# Reshaping a nanobody against ribosomal RNA large subunit methyltransferase H

The target was ribosomal RNA large subunit methyltransferase H, from the Terrabacteria group.

Target sequence: MKIKIICVGYLKQKPLNDLIADYKKQIKDITILEIPDEKELQGMKKEGEQILNKISKDEYVIALAIEGKKMTSEAFASVLDKVTTFQTPQITFIIGGSFGLSDEVKERSNMLLSFSDFTFPHQLMRLMLIEQIYRAISILKNHPYHK

Starting nanobody: QVQLQESGGGLVQAGGSLRLSCAASERNLIIHTVGWFRQGPGKEREFAAAILLSTGKTYYADSVKGRFTISRDNDKNTVYLQMNSLKPDDTAVYYCAATVYYSGGKYYDPGEYDYWGQGTQVTVSS

Structure prediction before any mutation:
């Protein structure tokens, strides 16, 4: 299982970076890529192009979007297991910038994923995502982290 | 091995309706796009409709817009083509097709689809 997280924007908040780093150390084969955040809505297409340039044809792409599918931690773990067992070892997550994700990025995606109907800061979503990835791996290993 | 199976074809009077179904035999592959194509007598195979399973976004050929509706049932891994207000010109063999890859927006191109059904005949009489 190879994990890539593509994030729009640079995370500057040290407490969040430290927590993310702690989870990252516990996940084998994980990469986090940051894309420059555009200041205006028109830049969303440029962000989308930069994101798509980091993705090859054979990657399974999960984009975070509020209109995406909601699921339990167990269902999420099952998706990662099924994809990596039967389709591709490379799973790529996308977290958009302030204006969300372009239509092209969403159309490229194999799945849209939603954590909640709540709106969260993108920096906090990054932490929540890596924690849920770690939880999913723990479920698949029967590690006691998940209860 | 993925095998697609169409059903729901048949004979119908003009102005009538049919619903086609497309089911995949293999549940281990996660399909990105399902498309419906049709081939009328003496004609080339042409695009009718497509759905992106990630977003639910749908696309239609101009000749079927407003009359045909593509939809999915997530629980059964089945895609439907509801065909209303049928015309004799809609007479064709209807094929479902699927790909596990994003087509780059070329959902209308049969060359972008890796898996094909055997086809189901739709005949619209006057």

The site combined helical residues (Val79 to Gln87 and Lys106 to Arg108), strand residues (Tyr60, Met111, Leu112) and loop residues (Lys57, Asp58, Ser109, Asn110). The nanobody met it with its three binding loops, CDR1, CDR2 and CDR3. Numbering runs sequentially along each chain, not by an antibody scheme.

All structures and binding effects here were computed, not observed. Each round mutated the parent, meaning the best design so far, and was compared with it.

## Round 1

Lys57Arg and Tyr59Gly altered CDR2, where the binder's Lys57 formed a salt bridge with target Glu107 and Tyr59 grazed the same residue. By the model, the variant was less likely to bind, so the parent stayed. No reliable pose emerged. Arginine kept the charge, so its different shape or the lost ring may have mattered.

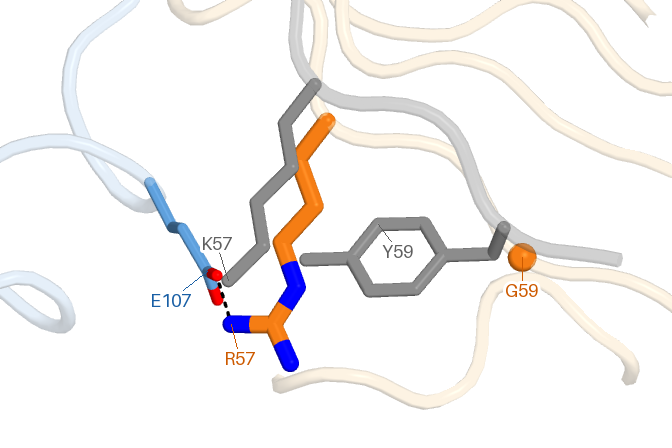
Lys57Arg and Tyr59Gly near target Glu107, with old side chains gray, new ones orange and target residues blue. These views use one predicted model apiece and draw its polar contacts as dashes; only those that persist from model to model count as bonds in the text.

## Round 2

Val100Tyr and Tyr102Lys changed CDR3. Val100 had brushed target Gln87 and Asn110, while Tyr102 rested against target Glu107 and Arg108. The model rated binding less likely, and the pair was dropped. Without a dependable pose, added bulk at 100 and the missing ring at 102 were both plausible causes.

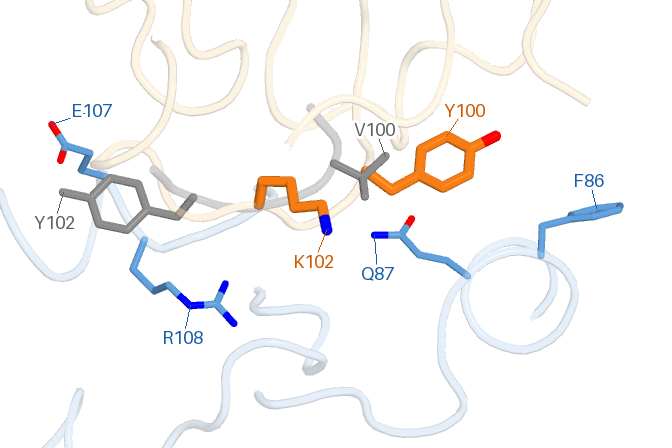
Val100Tyr and Tyr102Lys with target Phe86, Gln87, Glu107 and Arg108.

## Round 3

Arg27Lys changed a CDR1 residue with a backbone hydrogen bond to target Lys82, and Tyr102Gly removed the ring lying on target Glu107 and Arg108. This variant was predicted less likely to bind and was set aside. Its placement was uncertain. Losing a whole side chain seemed the larger disturbance, though the mutations were not separated.

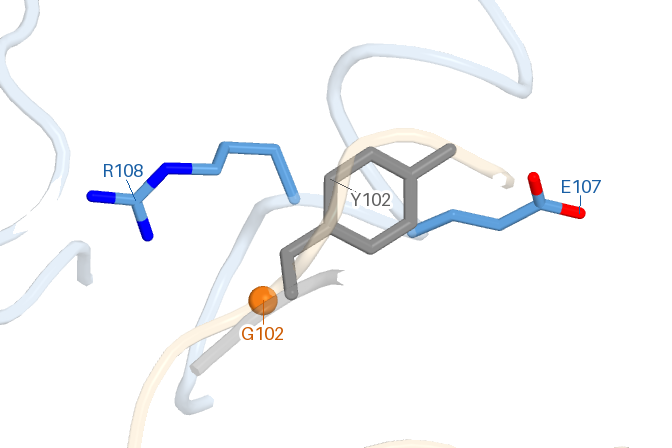
Tyr102Gly beside target Glu107 and Arg108.

## Round 4

Ser54Ala and Tyr101Arg came next. In CDR2, Ser54 had hydrogen-bonded to the backbone of target Ser109 and touched Asn110; in CDR3, Tyr101 lay against target Lys57 and Asp58. The model judged the variant more likely to bind, and it became the parent.

Ala54 packed against target Met111, and the binder's Leu29 gained contacts with target Phe86 and Gln87. Arg101 sat near the like charge of target Lys57. New nonpolar packing may have outweighed that repulsion, but neither mutation could be credited alone.

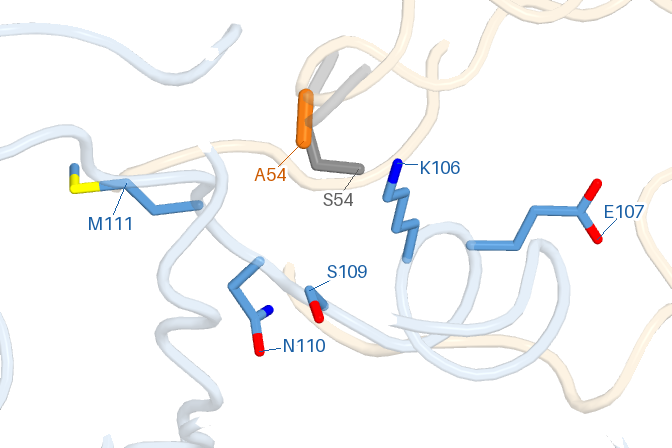
Ser54Ala among target Lys106, Glu107, Ser109, Asn110 and Met111.

## Round 5

Leu53Gln, Tyr59Ser, Thr99Ser and Val100Leu were made together. Leu53 and Thr99 had no stable target contact, Tyr59 skimmed target Glu107, and Val100 now had a backbone hydrogen bond to target Asn110. Binding became more likely by the model, and all four were carried forward.

Gln53, Ser59 and Ser99 made no lasting contact, and Leu100 only brushed target Gln87 and Asn110. The contacts did not explain the gain.

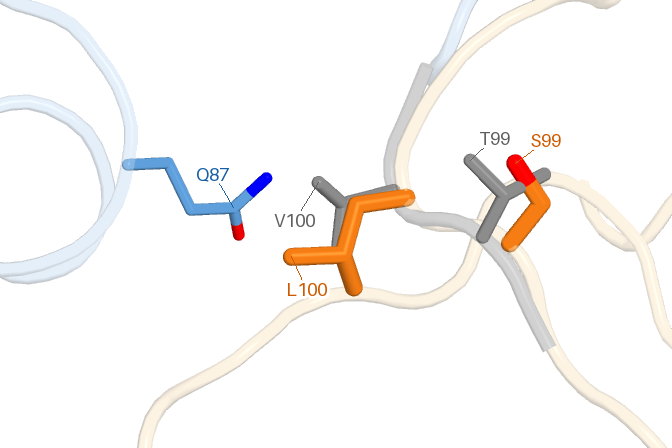
Val100Leu and Thr99Ser, with target Gln87.

## Round 6

Leu29Thr and Ala54Glu replaced two nonpolar residues, with Leu29 lying on target Phe86 and Gln87 and Ala54 on target Met111. The model found this variant far less likely to bind, and the parent stood. No trustworthy pose was obtained. Threonine offers less nonpolar surface, and a charged glutamate might fit poorly beside methionine.

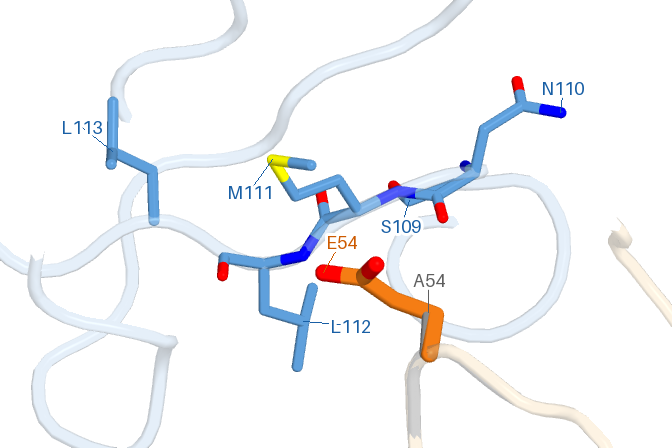
Ala54Glu overlaid on the parent's pose, near target Ser109, Asn110, Met111, Leu112 and Leu113.

## Round 7

Asn28Ser shortened a CDR1 residue that rested on target Phe86. The resulting design was predicted more likely to bind and took over as parent.

Ser28 made no steady contact, but its neighbors rearranged. Arg27 settled on target Phe86, while Leu29 left that ring, reached target Val79 and formed a backbone hydrogen bond to target Tyr60. The binder's Ile30 lost its packing on Tyr60 and its backbone bond to target Gln87. The smaller residue probably let the loop seat itself better.

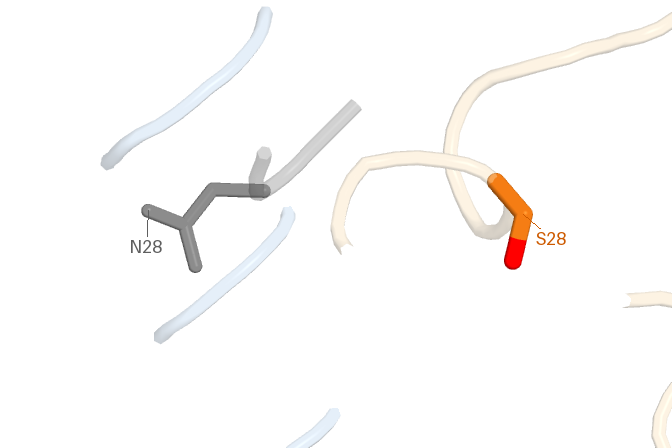
Asn28Ser, with the old binder overlaid on the new pose and no target residue close enough to draw.

## Round 8

Leu29Ile and Leu52Ile exchanged two leucines for their isomer. Leu29 had packed against target Val79, Lys82 and Val83 and bonded through its backbone to Tyr60; Leu52 touched target Glu107. By the model, binding was much less likely, and neither mutation was kept.

Ile52 still touched Glu107, but Ile29 moved to target Phe86 and Gln87, contacts that Ile30 lost. Isoleucine branches nearer the backbone, which may have unseated CDR1.

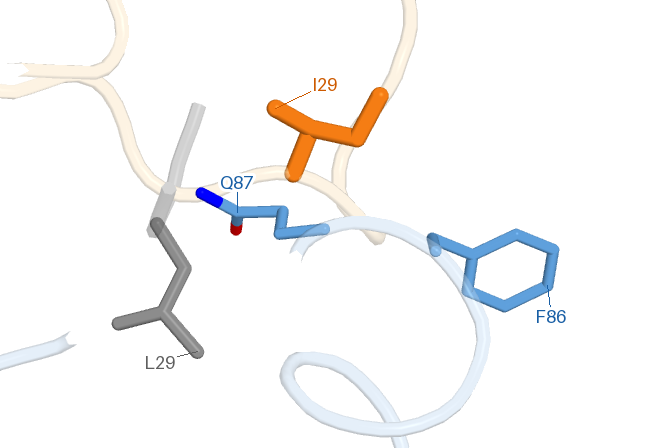
Leu29Ile with target Phe86 and Gln87, the old binder overlaid on the new pose.

## Round 9

Ser99Glu and Tyr102Asp put two acids into CDR3. Ser99 had no stable contact, whereas Tyr102 hydrogen-bonded to target Glu107 and packed against it and Arg108. The variant was rejected as far less likely to bind in the model.

Glu99 found no partner, and Asp102 kept only the Arg108 contact. The binder's Arg101 gained a salt bridge to target Asp58, but this apparently could not offset the losses.

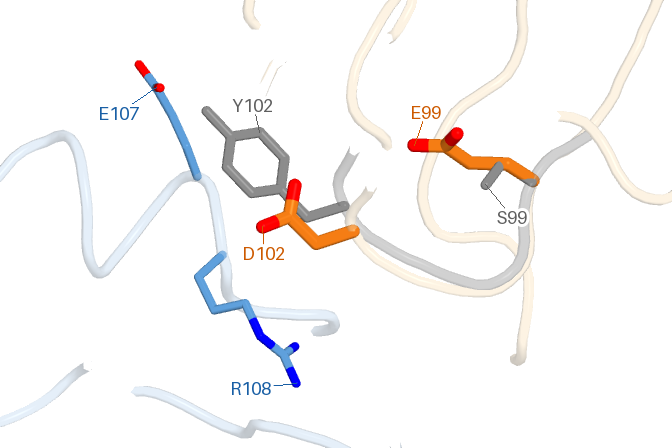
Tyr102Asp and Ser99Glu, with target Glu107 and Arg108.

## Round 10

His32Leu replaced a CDR1 histidine that hydrogen-bonded to the backbone of target Glu107 and Arg108 and touched Asn110. This single mutation made the design much less likely to bind, by the model, and was discarded.

Leu32 still touched Asn110, but its side chain cannot form hydrogen bonds. The binder's Arg27 and Leu29 also lost contacts, suggesting that the histidine anchored the wider loop.

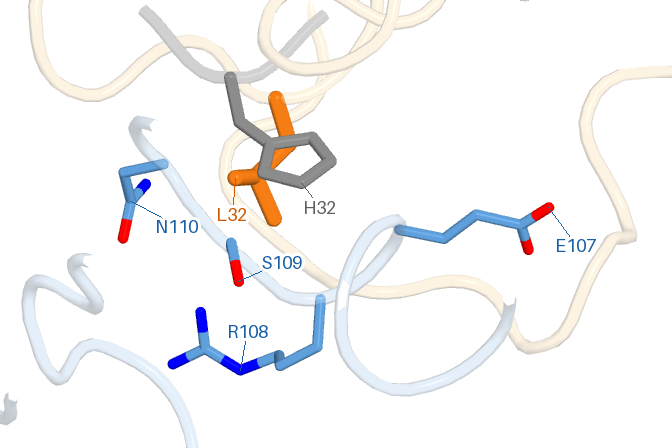
His32Leu against target Glu107, Arg108, Ser109 and Asn110.

## Round 11

His32Leu was paired with Ala54Ser, changing both the histidine bonded to the target backbone and the alanine packed on target Asn110 and Met111. The model again made binding far less likely, leaving the parent in place.

Ser54 hydrogen-bonded to the backbone of target Lys106 and Ser109 but lost Met111, and Leu32 retained only its Asn110 contact. Bonds made from position 54 apparently could not replace the histidine's.

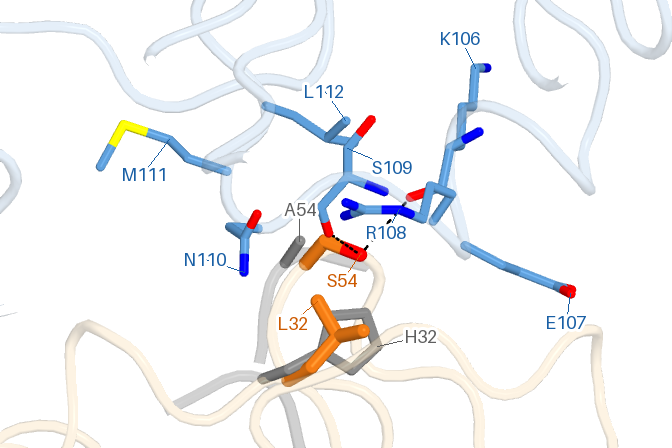
Ala54Ser and His32Leu along target Lys106 to Leu112.

## Round 12

Leu29Gln, His32Pro, Thr55Gly and Tyr102Phe spanned all three loops. Leu29 had lain against target Val79, Lys82 and Val83, and Thr55 against target Lys106; His32 and Tyr102 both hydrogen-bonded to target Glu107. The combination was computed to be far less likely to bind and was abandoned. It had no credible pose, perhaps because packing and hydrogen-bonding groups disappeared together.

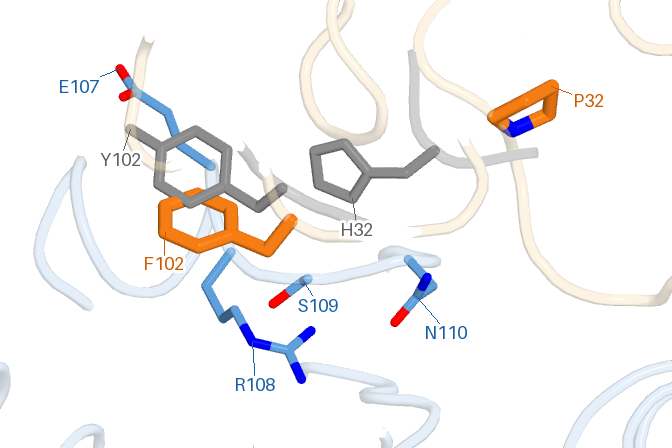
Tyr102Phe and His32Pro overlaid on the parent's pose, near target Glu107 to Asn110.

## Round 13

Tyr102Arg exchanged the tyrosine spanning target Glu107 and Arg108 for a positive residue. The model rated the variant much less likely to bind, so tyrosine stayed.

Arg102 formed a salt bridge with Glu107 but no longer packed on Arg108, and the binder's His32 lost its bond to the Arg108 backbone. Leu100 gained backbone bonds to target Gln87 and Asn110. Charge pairing seemed a poor substitute for a ring and hydroxyl that together engaged two residues.

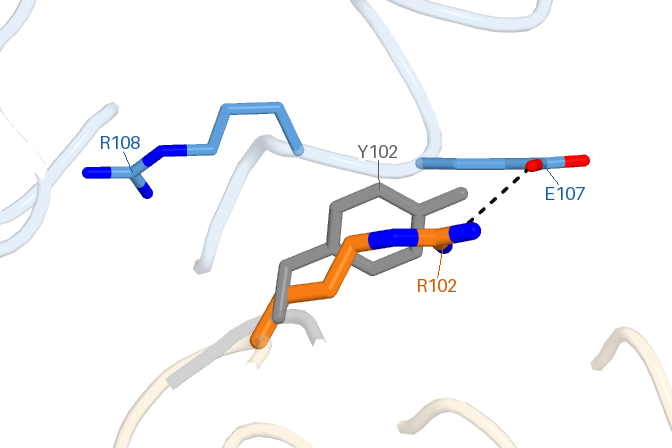
Tyr102Arg beside target Glu107 and Arg108.

## Round 14

Arg27Trp and Arg101Lys replaced arginines lying against target Phe86 and target Lys57, respectively. Binding was less likely by the model, and the parent was retained.

Lys101 formed a salt bridge with target Asp58, but Trp27 found no steady contact and Leu29 lost target Val83. Weaker CDR1 packing may have outweighed the better charge pairing.

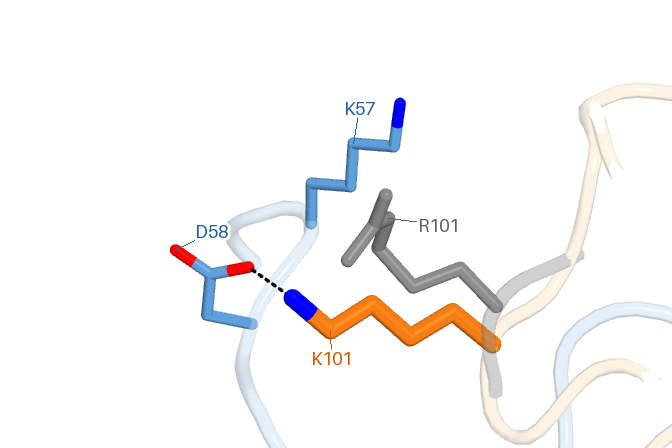
Arg101Lys with target Lys57 and Asp58.

## Round 15

His32Leu, Ala54Ser, Arg101Phe and Tyr102Asp were combined. His32 and Tyr102 had engaged target Glu107 and Arg108, Ala54 target Asn110 and Met111, and Arg101 target Lys57. The model placed the variant far below the parent in likelihood of binding, and it was dropped. No reliable pose formed; losing His32 had been costly even alone.

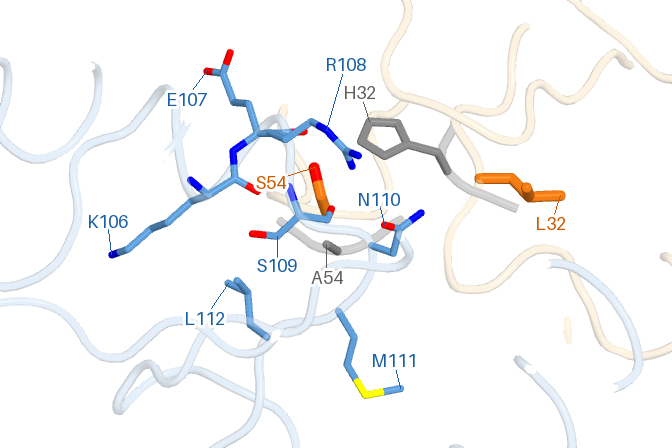
His32Leu and Ala54Ser overlaid on the parent's pose, along target Lys106 to Leu112.

## The best design

The round 7 design finished best, carrying Asn28Ser, Leu53Gln, Ser54Ala, Tyr59Ser, Thr99Ser, Val100Leu and Tyr101Arg. By the model it was far more likely to bind than the starting nanobody, although its predicted interface was only moderately confident.

Final sequence: QVQLQESGGGLVQAGGSLRLSCAASERSLIIHTVGWFRQGPGKEREFAAAILQATGKTSYADSVKGRFTISRDNDKNTVYLQMNSLKPDDTAVYYCAASLRYSGGKYYDPGEYDYWGQGTQVTVSS

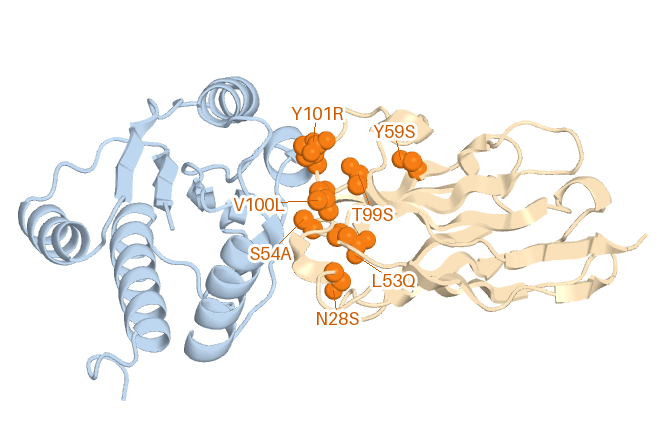
The final complex, with the target pale blue, the binder pale orange and mutated side chains as orange spheres.

## What this target wants

The predictions favored two anchors at target Glu107 and Arg108: a histidine at binder position 32 to hydrogen-bond with their backbone, and a tyrosine at 102 to pack against both. The binder's Leu52, Thr55 and Lys57 supported this patch, the lysine through a salt bridge to Glu107.

At the target's Val79 to Gln87 helix, the predictions favored leucine at binder position 29, flanked by a small serine at 28, with Arg27 and Ile30 on target Phe86. Alanine at 54 suited target Met111, although this position and Leu29 were only ever changed alongside others.

The predictions argued against replacing His32 or Tyr102, making Leu29 polar or branched near the backbone, and putting an acid at 54. New salt bridges never rescued a variant that had lost packing elsewhere.